# Side-chain recognition in a minibinder for L-threonylcarbamoyladenylate synthase

The target was L-threonylcarbamoyladenylate synthase from a Saprospiraceae bacterium.

Target sequence: MNDESNFNNDITHCITHLREELLILYPTDTVWGIGCDAQSEVAINKIIDLKNRPGSKSFIILVASFNDISNFAKPPSLAMLDFANKSEKPVTFILKDAKNLASQLISEDGTVAIRVPDDPFCRELLLKFGKPIVSTSANISGEFTPGLFKEISKPILKGVDYIVQFDQTNNVEKSGSRIITEDADGIIKVIRD

Starting minibinder sequence: MELTEKEKELIQAFANFMFGGNKKNPVKDLSDEYIKETVKGIKEKGFMDEFTEEQIEKLKKYY

All structures and outcomes here come from computational prediction rather than measurement, and real binding may differ.

## 1. F17L

The first candidate, F17L in the binder's first helix, ranked lower than the starting design. Leucine kept the position hydrophobic while removing its aromatic ring. Neither sequence could be placed reliably on the target, so no particular contact could account for the difference. The starting design remained the baseline.

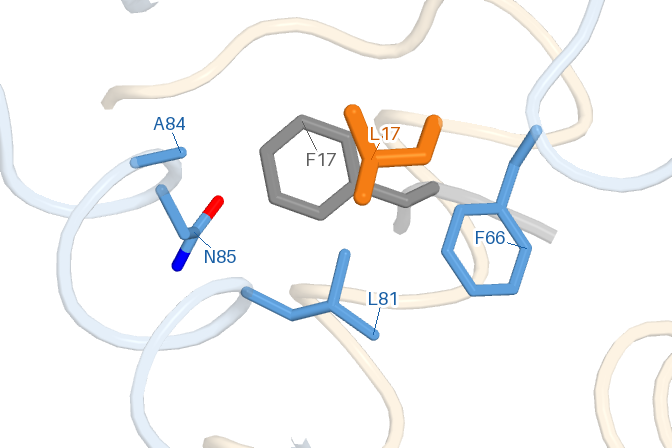
F17L is shown with target residues F66, L81, A84 and N85, with the old side chain gray, the new one orange and the target's residues blue. Throughout, dashed lines are the polar contacts of just the one model drawn; a bond that most other predictions lack is treated as absent in the text.

## 2. F14W

With F14W, also in the first helix, predicted affinity fell. Tryptophan offered a larger ring system than phenylalanine, but the binder's position on the target remained uncertain, leaving no structural explanation. The mutation was dropped.

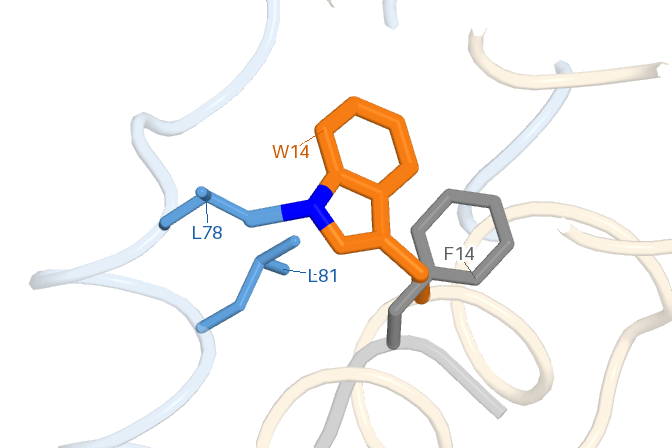
F14W is shown beside target residues L78 and L81.

## 3. F47Y

F47Y, in a loop of the binder, ranked far higher than the baseline. The complex now had a well-defined arrangement, in which Y47 hydrogen-bonded to the backbone of target P76 and packed against S77 and L78. Tyrosine differs from phenylalanine only by a hydroxyl group, and that addition probably supplied a directional anchor that a plain hydrophobic ring could not. This candidate became the baseline.

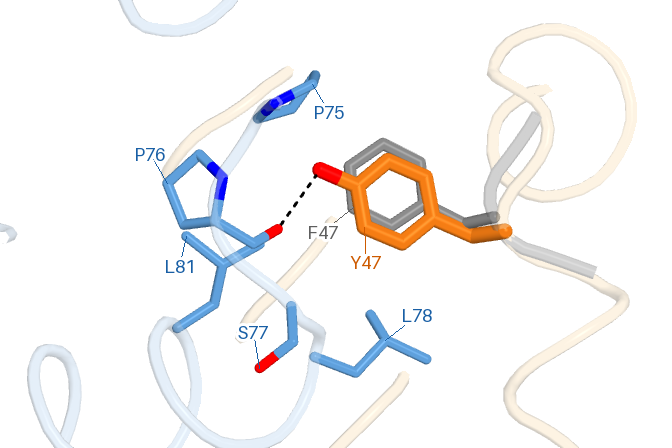
F47Y is shown with target residues P75, P76, S77, L78 and L81.

## 4. Y47H

Computed binding went down with Y47H at the same loop position. Histidine still lay against target L78, but the hydrogen bond to P76 and the packing on S77 were gone. Elsewhere, binder M18 lost its contact with target F66 and its backbone hydrogen bond to N67. Although histidine can donate hydrogen bonds, it apparently lacked the reach to stand in for tyrosine, and Y47 was retained.

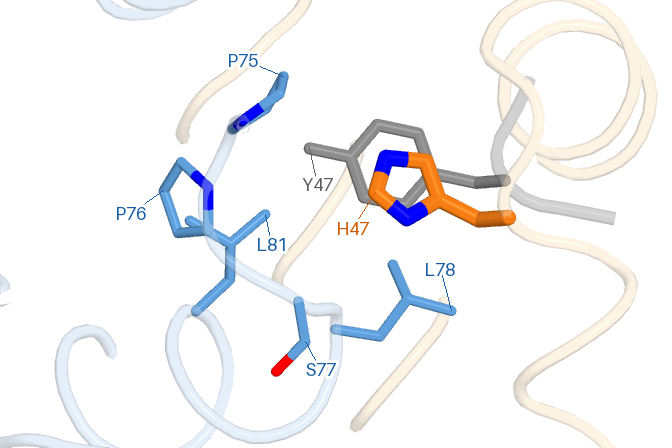
Y47H is shown among target residues P75, P76, S77, L78 and L81.

## 5. A13N

A13N, in the first helix, was predicted to be strongly deleterious. The binder's alanine had nestled against target L81, D82 and N85, whereas the asparagine candidate had no dependable placement. A methyl group suits a close approach between helices, and a larger, polar amide may have been hard to accommodate there. The baseline kept A13.

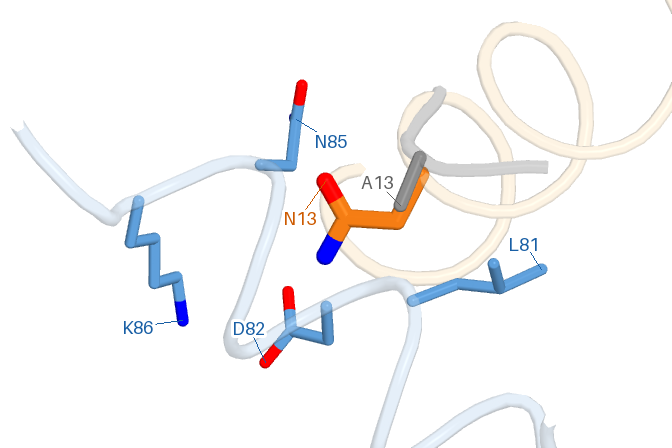
A13N is overlaid on the earlier design's pose, with target residues L81, D82, N85 and K86.

## 6. F17E

Predicted affinity fell sharply with F17E. In the baseline, this first-helix phenylalanine rested on target F66, L81, A84 and N85, a largely nonpolar patch. With glutamate, the model no longer settled on a clear complex. Burying a carboxylate without a compensating partner is costly because it must shed water, which likely compounded the loss of hydrophobic packing. The mutation was not kept.

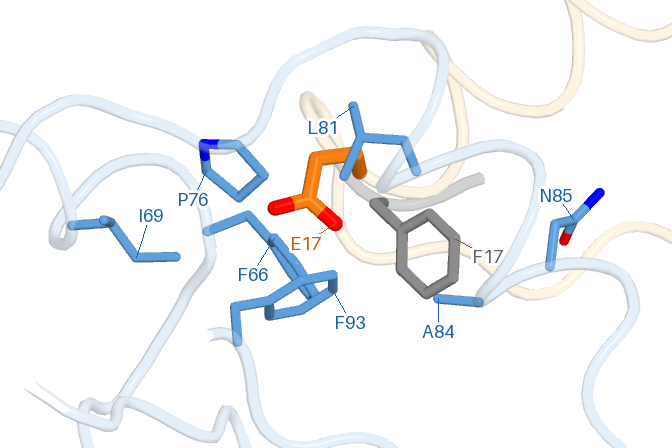
F17E is laid onto the earlier design's pose, with target residues F66, I69, P76, L81, A84, N85 and F93.

## 7. A13F

The A13F candidate ranked much worse than the baseline. Alanine's close fit against target L81, D82 and N85 gave way to an uncertain binding arrangement. Since both a polar and a hydrophobic replacement had fared badly at this helical position, size was the likelier constraint: either side chain could have held the two helices apart. Alanine stayed.

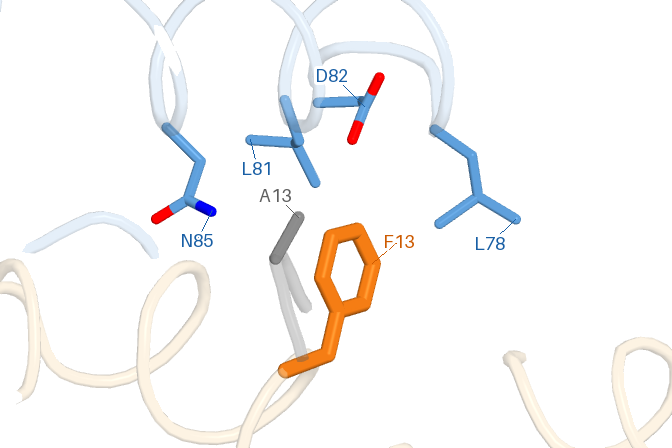
A13F is shown against target residues L78, L81, D82 and N85.

## 8. F14Y

F14Y was predicted to be roughly neutral. Tyrosine packed against target L78 from the binder's first helix, just as phenylalanine had. The ring seemed to do the work, while the hydroxyl was tolerated without gaining a hydrogen bond to the target, in contrast to the same substitution at position 47. The baseline was unchanged.

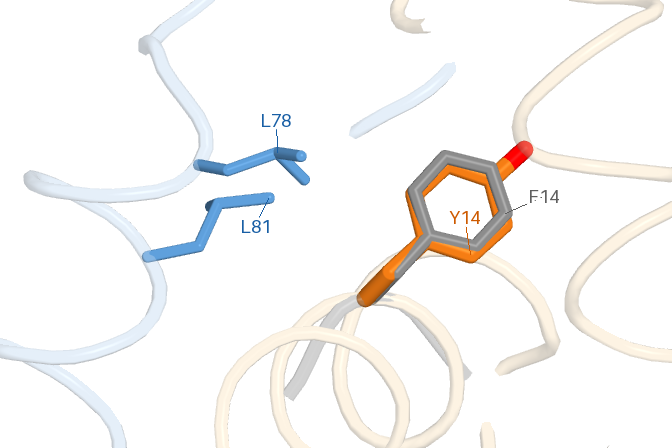
F14Y is shown next to target residues L78 and L81.

## 9. E9I

Computed binding dropped steeply with E9I in the first helix. The binder's glutamate had formed a salt bridge with target K86 while lying close to the like-charged D82. Isoleucine made only glancing contact with either. The mutation removed an attraction and a possible repulsion together, and the result suggested that the salt bridge mattered more. E9 was kept.

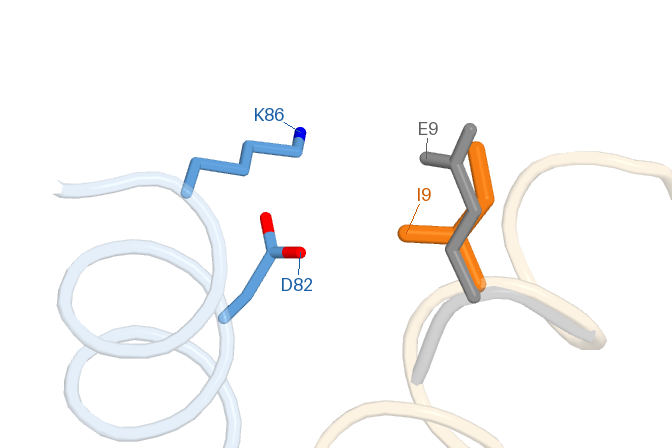
E9I is shown with target residues D82 and K86.

## 10. F14D

F14D ranked far lower than the baseline. Phenylalanine had covered part of target L78, but the aspartate candidate could not be positioned with confidence. A short, charged side chain offers little to a leucine, and aspartate is also a poor helix former, so both the interface and the binder's first helix may have suffered. The mutation was discarded.

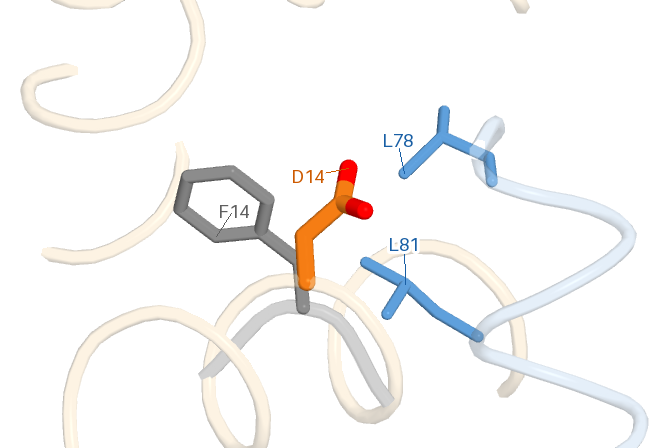
F14D is superimposed on the earlier design's pose, with target residues L78 and L81.

## 11. I42L

Predicted affinity rose with I42L, in the binder's second helix. Isoleucine had made no consistent contact with the target, whereas leucine packed against L78. The two residues are isomers, but leucine branches one carbon farther from the backbone, which plausibly put its methyl groups within reach of the target. The new baseline carried F47Y+I42L.

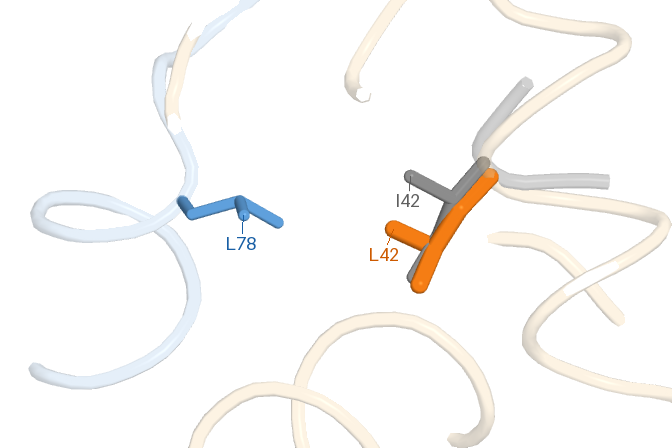
I42L is shown with target residue L78.

## 12. F17L

Made in the updated baseline, F17L left computed binding about the same. Leucine preserved the packing on target F66, L81 and N85 but no longer reached A84. Nearby, binder E9 gained packing on target K86 and binder M18 on L81, while A13 lost its contact with L81. These shifts may have offset one another.

The same mutation had ranked lower in the starting design, so its effect appeared to depend on the surrounding sequence. Here, set against F17E, it suggested that hydrophobic character mattered more than aromaticity. F17 remained in place.

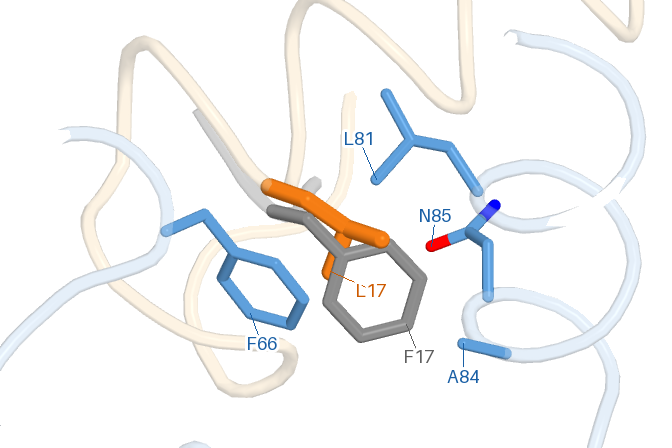
F17L is shown against target residues F66, L81, A84 and N85.

## 13. F51Y

F51Y, in a binder loop, was predicted to be highly deleterious. Phenylalanine had packed on target L78, and with tyrosine the binder's placement became unreliable. The contacts did not reveal why so small an addition cost so much. One possibility was that the ring tip lay in a tight, nonpolar space with no partner for a hydroxyl. The baseline retained F51.

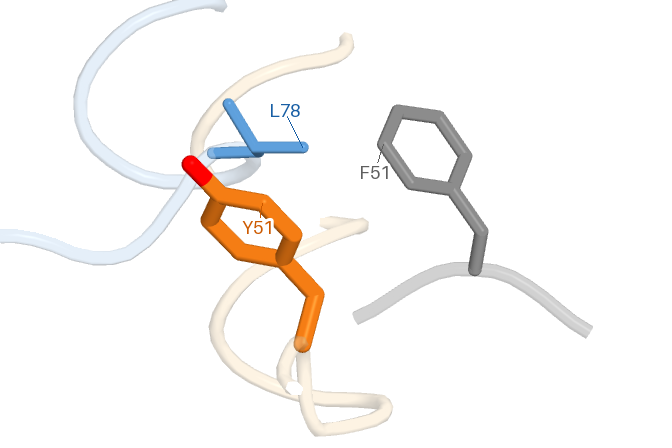
F51Y is placed on the earlier design's pose, beside target residue L78.

## 14. E50A

With the loop mutation E50A, predicted affinity fell substantially. The binder's glutamate had packed against target S77 and L78 and hydrogen-bonded to the L78 backbone. Alanine kept only the packing on L78. In the first helix, binder L10 also lost contact with target L78, and A13 with L81. A carboxylate is well suited to an exposed backbone NH near the start of a helix, and this bond probably helped seat the wider interface. E50 was retained.

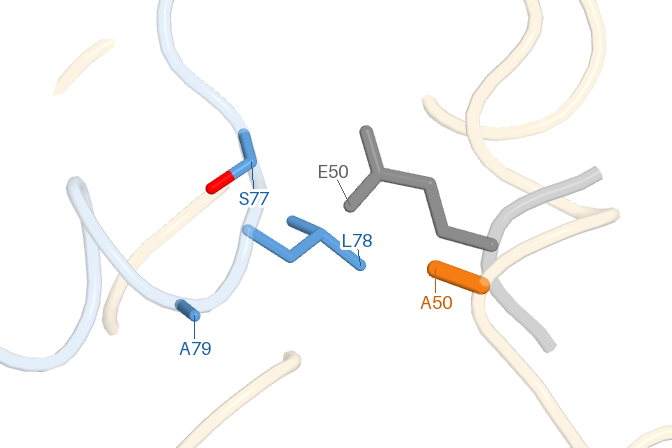
E50A is shown with target residues S77, L78 and A79.

## 15. L42V

The L42V candidate ranked worse than the baseline. Leucine had reached target L78 from the second helix, but valine made no lasting contact with the target. Valine is shorter and, like the original isoleucine, branches next to the backbone. Together, the three residues suggested that this position needed hydrophobic bulk held farther out from the helix. Leucine was kept.

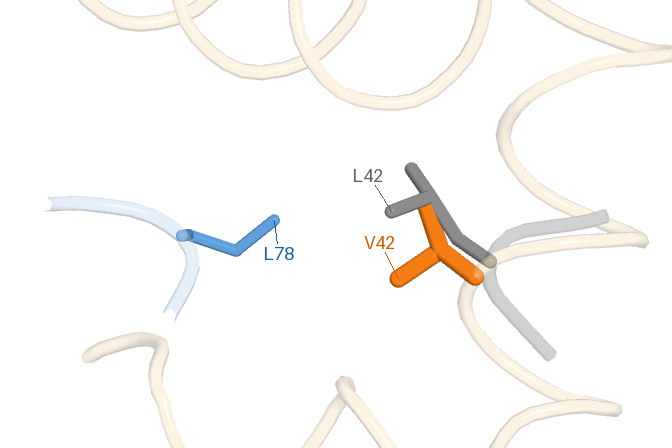
L42V is shown near target residue L78.

## 16. L10F

Computed binding went down with L10F in the first helix. Leucine had packed against target L78 and D82, and phenylalanine kept those contacts while adding A79. The contacts alone therefore did not explain the decline, although a rigid ring may have fitted less comfortably than leucine. Touching more of the target was no guarantee of a higher rank, and the mutation was set aside.

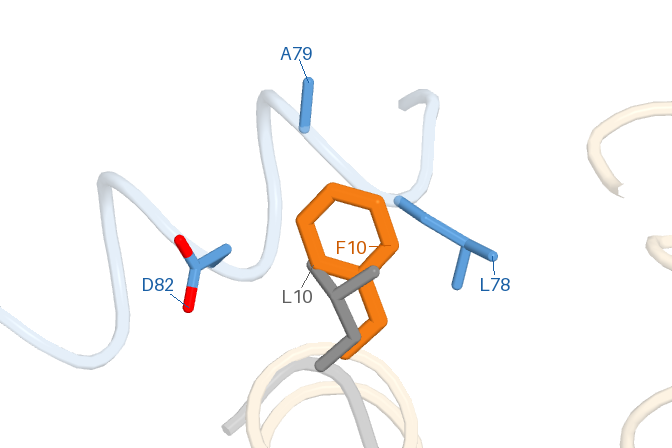
L10F is shown with target residues L78, A79 and D82.

## 17. F14I

F14I ranked much lower than the baseline. The first-helix ring that had rested on target L78 was gone, and no convincing complex emerged. Hydrophobicity alone seemed insufficient here: tyrosine had been tolerated, but neither isoleucine nor aspartate was. With tryptophan also ranking lower, albeit in the poorly defined starting design, the pattern pointed to a single six-membered aromatic ring. F14 stayed.

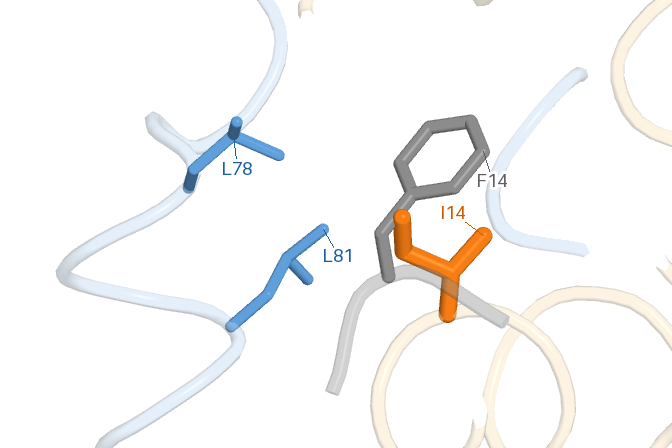
F14I is shown alongside target residues L78 and L81.

## 18. M18Y

M18Y, in the first helix, was predicted to be beneficial. Methionine had packed only against target F66, whereas tyrosine packed against F66, N67 and L81. Its broad, rigid ring probably covered this patch more fully than the slender methionine could. No hydrogen bond from the new hydroxyl to the target was evident, so packing was the likelier source of the gain. The mutation was carried forward.

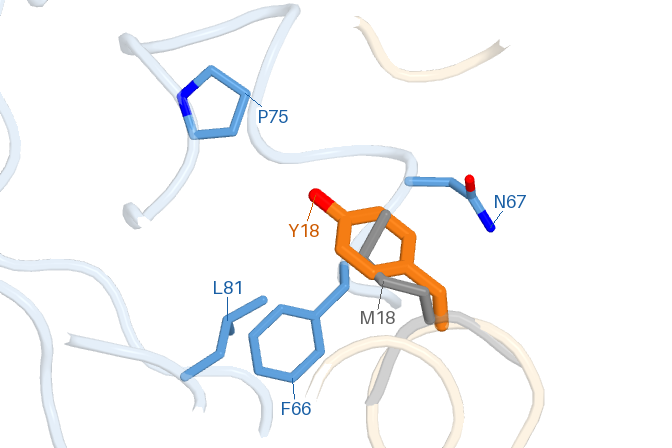
M18Y is shown with target residues F66, N67, P75 and L81.

## The final design

The best design combined F47Y+I42L+M18Y. It ranked far higher than the starting design and had a confidently predicted interface.

Final sequence: MELTEKEKELIQAFANFYFGGNKKNPVKDLSDEYIKETVKGLKEKGYMDEFTEEQIEKLKKYY

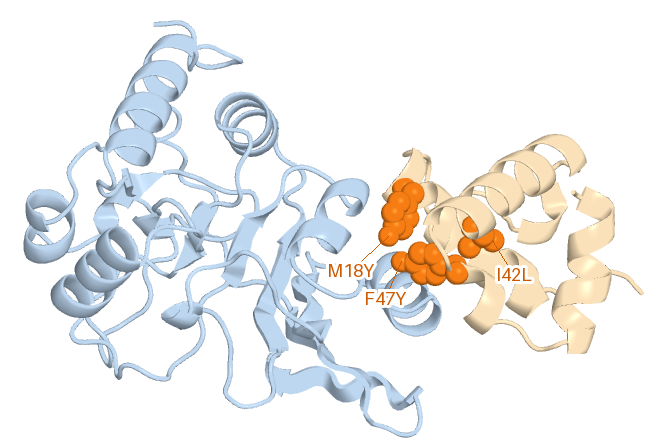
The whole final complex is shown with the target pale blue, the binder pale orange and the side chains that differ from the start as orange spheres.

## What the target wants from a binder

The predictions favored a hydrophobic enclosure around target L78, formed by binder L10, F14, L42, Y47, E50 and F51. Shape mattered throughout: leucine was preferred at 10 and 42, phenylalanine or tyrosine at 14, and phenylalanine at 51. The neighboring patch around target F66 and L81 favored a nonpolar side chain at binder position 17, either phenylalanine or leucine once Y47 and L42 were present, and tyrosine over methionine at 18. Position 13 favored a small alanine against the target helix.

Polar anchors bordered this packing. The predictions favored binder Y47 and E50 for hydrogen bonds to the target backbone at P76 and L78, and E9 for its salt bridge with K86. Binder N16 and K45 also hydrogen-bonded to target N85 and N67, respectively, although neither was varied.

The changes to avoid, according to the model, were added bulk at 13, a larger ring in place of leucine at 10, negative charge at 14 or 17, branching next to the backbone at 14 or 42, a hydroxyl at 51, and loss of the anchors at 9, 47 and 50.